# Antibody mutations against an ATP-cone domain-containing protein

The target is an ATP-cone domain-containing protein from the Microgenomates group: MDLQVQKKDGTLQPFDRSKISAGVMRSGAGIEEAENVTGQVETWAQGAAQNGVVGATELRAKVLEVLKTVNPTAGTAFESYQKPVVEPVEPESQPQV

The starting antibody Fv, numbered sequentially along each chain (H: heavy, L: light; target residues take no prefix): VH: QVQLVQSGAEVKKPGSSVKVSCKASGYTYKRLLIHWVRQAPGQGLEWMGIIYADSSAAYYNQRFKGRVTITADESTSTAYMELSSLRSEDTAVYYCARLNRKIKVIDYWGQGTLVTVSS VL: DIVMTQTPLSLSVTPGQPASISCRSSQSLVYISGTNLLHWYLQKPGQSPQLLIYKASNRASGVPDRFSGSGSGTDFTLKISRVEAEDVGVYYCMQNRATPLTFGQGTKLEIK

A model of the two together, with the target as the first chain:
Amino acid sequence: MDLQVQKKDGTLQPFDRSKISAGVMRSGAGIEEAENVTGQVETWAQGAAQNGVVGATELRAKVLEVLKTVNPTAGTAFESYQKPVVEPVEPESQPQV
Amino acid sequence: QVQLVQSGAEVKKPGSSVKVSCKASGYTYKRLLIHWVRQAPGQGLEWMGIIYADSSAAYYNQRFKGRVTITADESTSTAYMELSSLRSEDTAVYYCARLNRKIKVIDYWGQGTLVTVSS
Amino acid sequence: DIVMTQTPLSLSVTPGQPASISCRSSQSLVYISGTNLLHWYLQKPGQSPQLLIYKASNRASGVPDRFSGSGSGTDFTLKISRVEAEDVGVYYCMQNRATPLTFGQGTKLEIK
Repeated sequence: MDLQVQKKDGTLQPFDRSKISAGVMRSGAGIEEAENVTGQVETWAQGAAQNGVVGATELRAKVLEVLKTVNPTAGTAFESYQKPVVEPVEPESQPQV
Repeated sequence: QVQLVQSGAEVKKPGSSVKVSCKASGYTYKRLLIHWVRQAPGQGLEWMGIIYADSSAAYYNQRFKGRVTITADESTSTAYMELSSLRSEDTAVYYCARLNRKIKVIDYWGQGTLVTVSS
Repeated sequence: DIVMTQTPLSLSVTPGQPASISCRSSQSLVYISGTNLLHWYLQKPGQSPQLLIYKASNRASGVPDRFSGSGSGTDFTLKISRVEAEDVGVYYCMQNRATPLTFGQGTKLEIK
């Protein structure tokens, strides 16, 4: 099954387990937990996809939901990561993964 | 069998950078996950970071963030660790190590690369 | 960061006698289904570390059965039932329950 992720600009990318797992580990989870979260998210994405496509925003929300359930501390860290948006004053930004 | 072969020992001056290579060979899997761990002389082991070799997705121990960059070249099956702004306390043996994806634990280690930082 | 504390830091053992090394973590290493994400490595003189025990009690491939691991939560033990000369080196516990991965400070085992 070749899942696709639709980005905010409308383009499609292949579903990438490694990017999800790396992002989860960035939030403090260990490798086994990151792989477990990614597996649950992949299973959900296969069921939620329409014509093999799931939205990137929806995917991120599901990752957060699963992670917060199994590791609330890592979930909070994951939730607070975001790319800077164009704003007059940005108190801080976080690095991209 | 998996083998991890690292680049040779290096002597560096404070303030410079070092880039250590780790070439994987003898494995049958495309998606290799490589850790970097260092060991100062007579001391214990310190985890530096991890990379998914196929996607170049990497994560760093915050202790090193800003000074360490881990990269991979899938076409040559080689991972790299670069440490910048070197100090004498960075003198250590630097290891690459692979994650065994079946048991999800580090099992194979490279031979290590001694980096000596001295004036 | 999860702090890993090993005791003793040094151990001299007569060949054929047992040895025991303790590892304590600052946080629980328990994961799904009671799995403990605590692992043991041996670094023989002049060599890279090698995996001995994974997930608290599972011997890695090729590791003799005189090595055993036990414990759960925050307290773990590595036992060698009969120490042999080839067992000399530094033993490390390591956790991968959380990032960053962290190691104990090591226990040096010597033959006396």

Every structure and binding outcome here is a computational prediction, and none comes from an assay.

## Step 1. L:Thr99→Tyr

L:Thr99 in CDR-L3 rests against Met25 and hydrogen-bonds to the backbones of Met25, Gly28 and Ala29. Should L:Thr99→Tyr go into affinity maturation?

No; it is predicted to undermine binding, so the starting design remains the current lead. No reliable pose emerges, perhaps because the ring cannot fit so near the target's backbone.

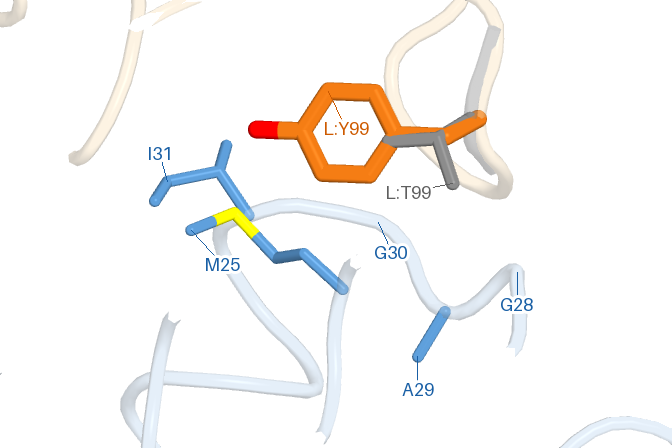
L:Thr99→Tyr, with the old side chain gray, the new one orange, and target Met25 and Gly28 to Ile31 blue. Each close-up shows one of several predicted models, with close polar atoms joined by dashes; the description keeps to bonds found in a majority of the models.

## Step 2. L:Asn96→Phe

L:Asn96 in CDR-L3 lies against Ile31. Would the antibody bind better or worse after L:Asn96→Phe?

Worse, by prediction, and its placement becomes uncertain. Phenylalanine suits isoleucine chemically but may need more room than is available.

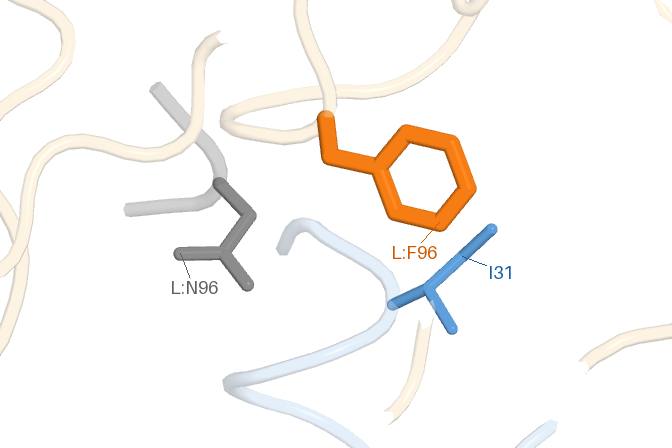
L:Asn96→Phe beside target Ile31.

## Step 3. L:Leu37→Arg

L:Leu37 in CDR-L1 touches Glu32. Is it true, as a colleague thinks, that L:Leu37→Arg weakens binding?

Yes, the prediction agrees. A salt bridge looks plausible, but no dependable pose supports one. Burying a long, charged side chain may cost more than it returns.

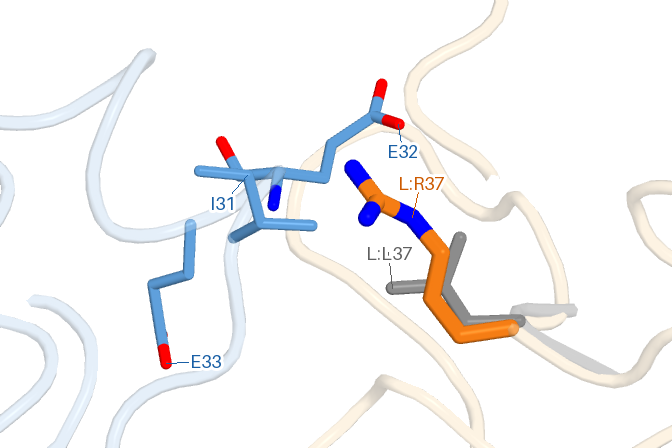
L:Leu37→Arg laid onto the earlier pose, with target Ile31, Glu32 and Glu33.

## Step 4. L:Arg97→Tyr

L:Arg97 in CDR-L3 forms a salt bridge with Glu33 and a backbone-to-backbone hydrogen bond with Gly30. Is L:Arg97→Tyr worth including?

It is optional; predicted binding is about the same, and arginine stays. The backbone bond survives while the salt bridge goes, suggesting that the charge pair adds little.

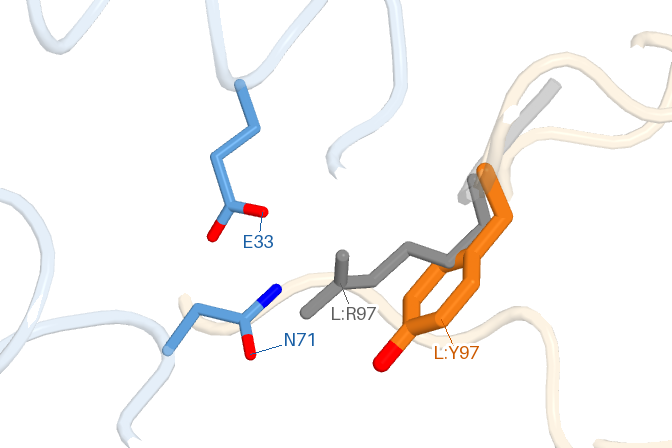
L:Arg97→Tyr with target Glu33 and Asn71.

## Step 5. H:Tyr52→Trp

H:Tyr52 in CDR-H2 covers helix residues Ser18, Ser21, Ala22 and Met25 and hydrogen-bonds to Glu35. Does binding rise or fall with H:Tyr52→Trp?

It rises in the model, and this variant becomes the current lead. Tryptophan keeps those contacts, while H:Ile50 gains contact with Ile31 and H:Lys104 hydrogen-bonds to Asn36. The broader indole probably covers the helix more fully while still donating a hydrogen bond.

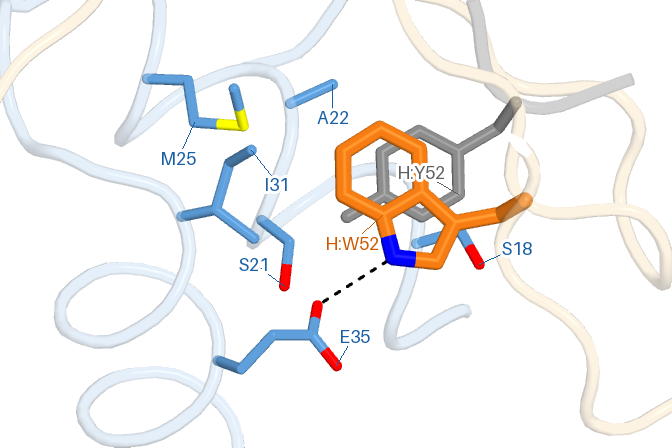
H:Tyr52→Trp with target Ser18, Ser21, Ala22, Met25, Ile31 and Glu35.

## Step 6. H:Trp52→His

H:Trp52 now spans that helix face and bonds to Glu35. Does H:Trp52→His bind more poorly than the current lead, as a colleague suspects?

Yes, far more poorly by prediction, with no trustworthy pose. Histidine can donate a hydrogen bond, but its ring is probably too small and polar for this surface.

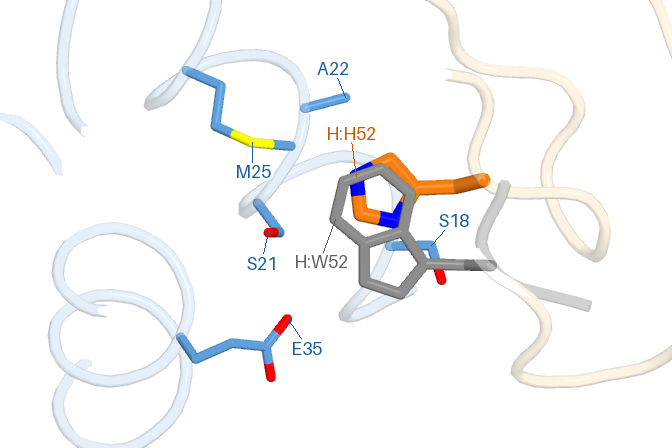
H:Trp52→His with target Ser18, Ser21, Ala22, Met25 and Glu35.

## Step 7. L:Thr99→Tyr

In the current lead, L:Thr99 hydrogen-bonds to the Met25 backbone. Should L:Thr99→Tyr go forward alongside H:Trp52?

No; computed binding drops sharply, and the pose is again unresolved. The heavy-chain change apparently makes no room for a ring here.

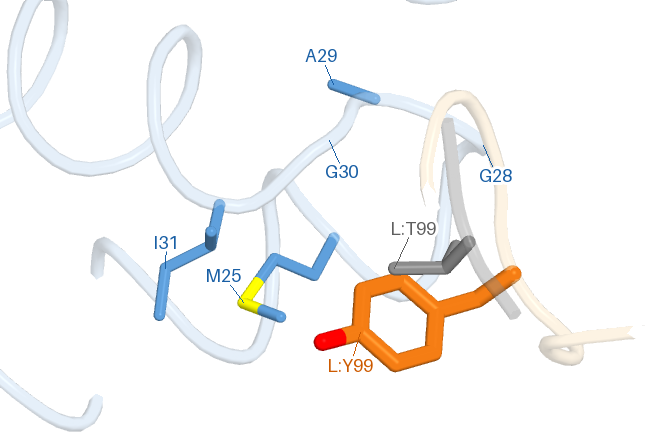
L:Thr99→Tyr near target Met25 and Gly28 to Ile31.

## Step 8. L:Asn96→Tyr

L:Asn96 now only grazes Gly30 and Ile31. Would the antibody bind more or less tightly after L:Asn96→Tyr?

Much less tightly, the model suggests, and no clear binding mode emerges. Together with phenylalanine's result, this implies that light contact need not mean spare space.

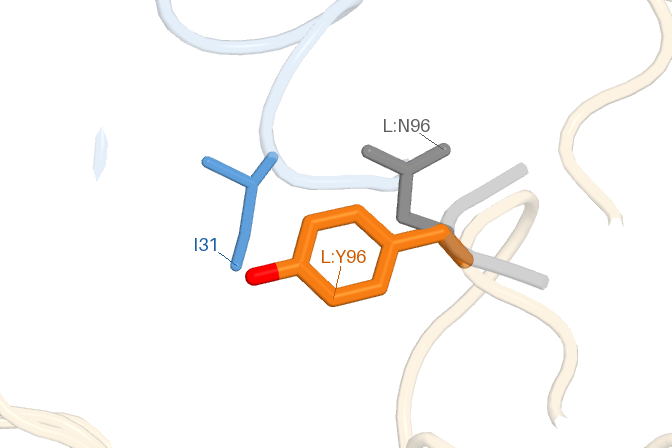
L:Asn96→Tyr beside target Ile31.

## Step 9. L:Thr99→His

L:Thr99 offers its hydroxyl to the Met25 backbone. A colleague expects L:Thr99→His to reduce binding; is that so?

Yes, the predicted loss is large, and the antibody cannot be placed reliably. As with tyrosine, hydrogen-bonding ability seems unable to offset bulk.

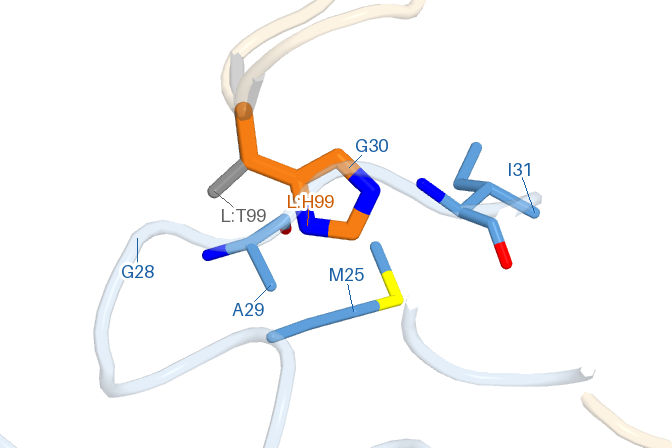
L:Thr99→His laid onto the earlier pose, with target Met25 and Gly28 to Ile31.

## Step 10. L:Arg97→Gly

L:Arg97 still pairs with Glu33 and bonds to Gly30. Does L:Arg97→Gly belong in affinity maturation?

It is optional; modelled binding seems unaffected, and the current lead stands. The Gly30 bond persists without the salt bridge. H:Lys104 and L:Tyr31 lose hydrogen bonds to Asn36, while H:Arg31 no longer sits near the like-charged Arg17. Position L:97 probably contributes mainly through its backbone.

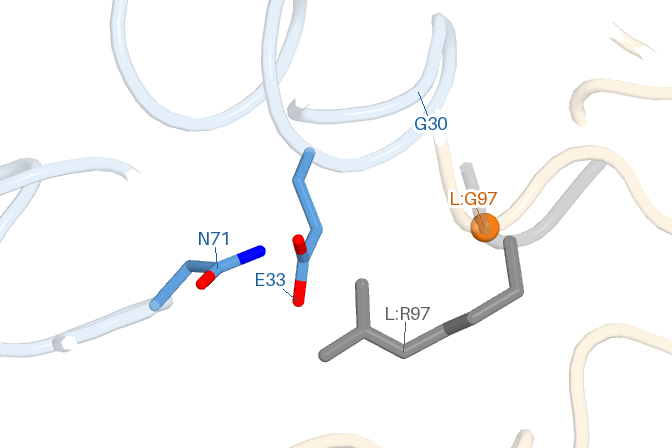
L:Arg97→Gly with target Gly30, Glu33 and Asn71.

## Step 11. H:Trp52→Ile

H:Trp52 lies along the helix from Ser18 to Met25 and reaches Glu35. Would H:Trp52→Ile strengthen or weaken binding?

It is predicted to weaken it greatly, leaving no credible pose. Isoleucine has neither a flat ring nor a side-chain donor, so hydrophobicity alone appears insufficient.

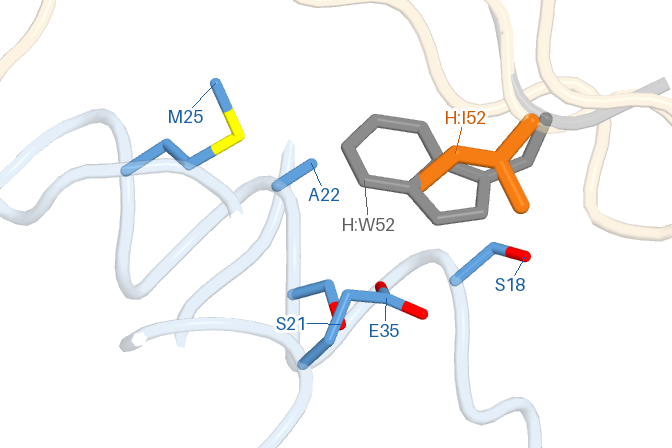
H:Trp52→Ile laid onto the earlier pose, with target Ser18, Ser21, Ala22, Met25 and Glu35.

## Step 12. H:Leu33→Ile

H:Leu33 in CDR-H1 merely brushes Glu35. Is a colleague justified in thinking that H:Leu33→Ile impairs binding?

No, predicted binding is far stronger, making this the current lead. Isoleucine itself holds no lasting target contact. Elsewhere, H:Ile50 trades Ile31 for Met25, H:Ala57 meets Lys19, and the H:Ala58 backbone bonds to Ser93. H:Arg31 parts from Arg17, and H:Lys104 loses its Asn36 bond. The β-branched side chain may reposition neighbouring loops, but the contacts do not explain so large a gain.

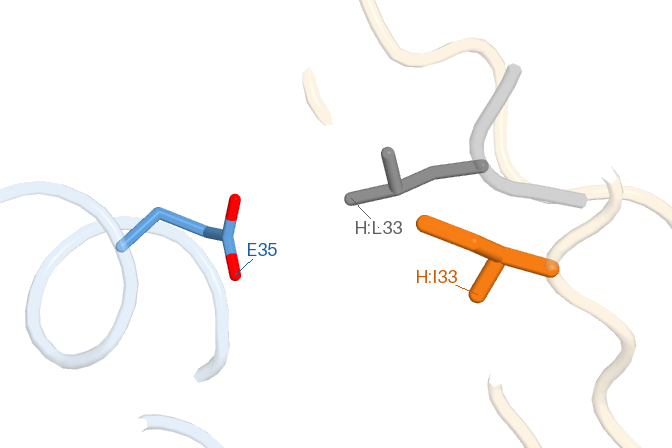
H:Leu33→Ile with target Glu35.

## Step 13. L:Thr99→Ser

L:Thr99 now retains only its backbone bond with Gly28. Should L:Thr99→Ser be taken forward?

Yes; it boosts computed binding and joins the current lead. Serine keeps that bond and regains hydrogen bonds to the Met25 and Ala29 backbones, although H:Asp54 loses its bond to Ser18. Without threonine's methyl, the hydroxyl may settle more easily into a space too tight for rings.

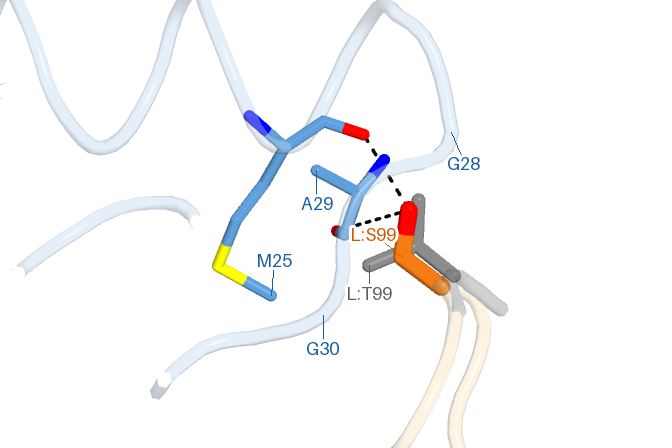
L:Thr99→Ser with target Met25, Gly28, Ala29 and Gly30.

## Step 14. L:Ser33→Asn

L:Ser33 in CDR-L1 has no consistent partner on the target. Would binding be better or worse after L:Ser33→Asn?

Neither; it is expected to be similar, so serine stays. Asparagine skims Glu32 and L:Ile32 meets Val70, contacts that are probably too peripheral to matter.

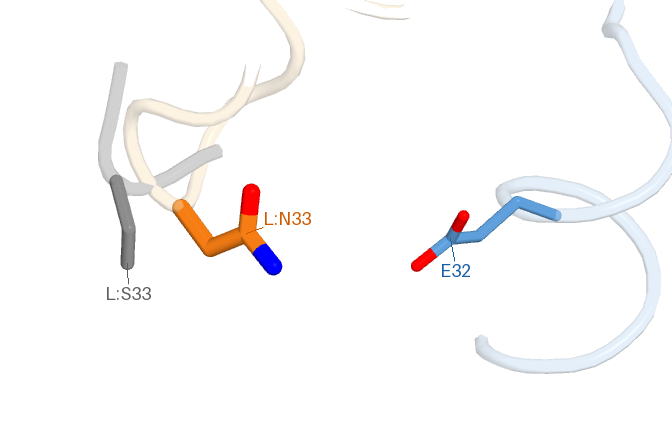
L:Ser33→Asn beside target Glu32.

## Step 15. H:Tyr59→Lys

H:Tyr59 in CDR-H2 leans on Met25 and Arg26. Is it true that H:Tyr59→Lys binds more poorly than the current lead?

Yes, by a wide predicted margin. Lysine touches the same residues and H:Asp54 regains its Ser18 bond, so contacts alone do not explain the loss. A flexible cation beside Arg26 is probably a poor substitute for an aromatic face.

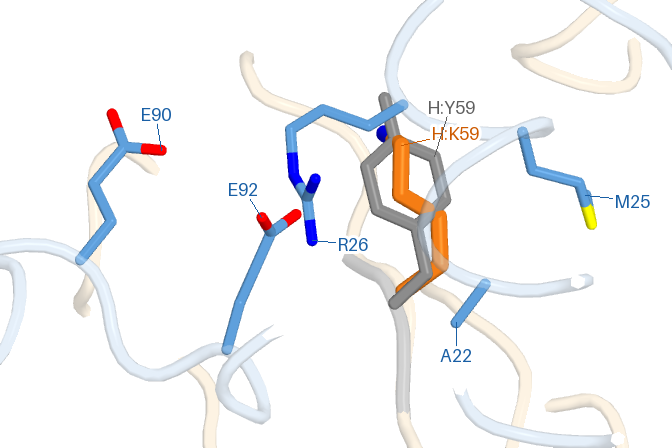
H:Tyr59→Lys with target Ala22, Met25, Arg26, Glu90 and Glu92.

## Step 16. H:Lys104→Tyr

H:Lys104 in CDR-H3 lies against Glu32 and Glu35. Should H:Lys104→Tyr enter affinity maturation?

Yes; it is predicted to improve binding, and the current lead adopts it. Tyrosine touches the same glutamates. Lysine forms no salt bridge with them, so a rigid ring may cover their side-chain carbons better at little electrostatic cost.

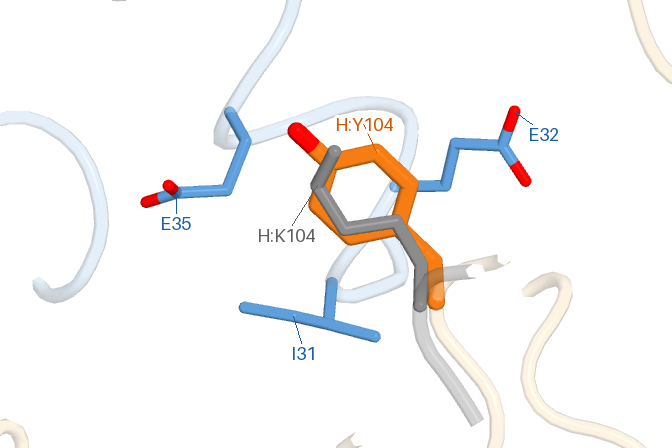
H:Lys104→Tyr with target Ile31, Glu32 and Glu35.

## Step 17. H:Ile103→Lys

H:Ile103 in CDR-H3 makes glancing contact with Glu32. Would H:Ile103→Lys help or hinder binding?

Neither, in the model, so isoleucine stays. Lysine also scarcely reaches Glu32, while L:Ser99 gains close contact with Met25 and Gly28. The new charge probably remains mostly in solvent.

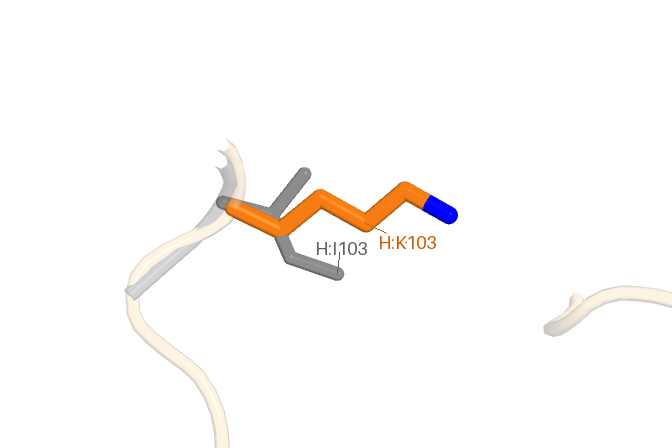
H:Ile103→Lys, with no target residue near enough to draw.

## What the target wants from a binder

The best design carries H:Leu33→Ile + H:Tyr52→Trp + H:Lys104→Tyr + L:Thr99→Ser. Its interface is modelled with confidence, and it is predicted to bind far better than the start.

Its sequence: VH: QVQLVQSGAEVKKPGSSVKVSCKASGYTYKRLIIHWVRQAPGQGLEWMGIIWADSSAAYYNQRFKGRVTITADESTSTAYMELSSLRSEDTAVYYCARLNRKIYVIDYWGQGTLVTVSS VL: DIVMTQTPLSLSVTPGQPASISCRSSQSLVYISGTNLLHWYLQKPGQSPQLLIYKASNRASGVPDRFSGSGSGTDFTLKISRVEAEDVGVYYCMQNRASPLTFGQGTKLEIK

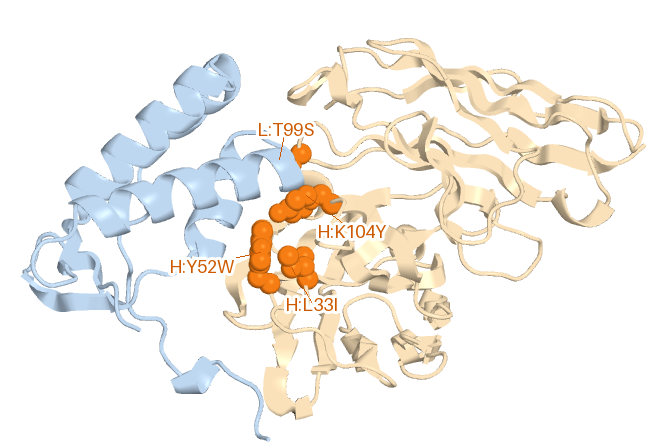
The final complex, with the target pale blue, the binder pale orange and the mutated side chains as orange spheres.

The predictions favor aromatic side chains against the target's helices: tryptophan at H:52, covering Ser18 to Met25 and bonding to Glu35; tyrosine at H:59, against Met25 and Arg26; and tyrosine at H:104, against Glu32 and Glu35. They also favor a small hydroxyl at L:99, preferably serine, for the backbone around Met25 and Ala29, and isoleucine at H:33, which probably acts indirectly.

In the final model, H:Ile50, H:Leu99 and L:Asn96 gather around Ile31, while H:Arg101 and L:Lys55 form salt bridges with Glu35 and Glu32, respectively. Of these, only L:Asn96 is tested by mutation. Positions L:33, L:97 and H:103 tolerate the replacements tried.

The predictions disfavor rings at L:96 and L:99, histidine or isoleucine at H:52, lysine at H:59 and arginine at L:37. Despite the site's glutamates, they favor close fit over added positive charge.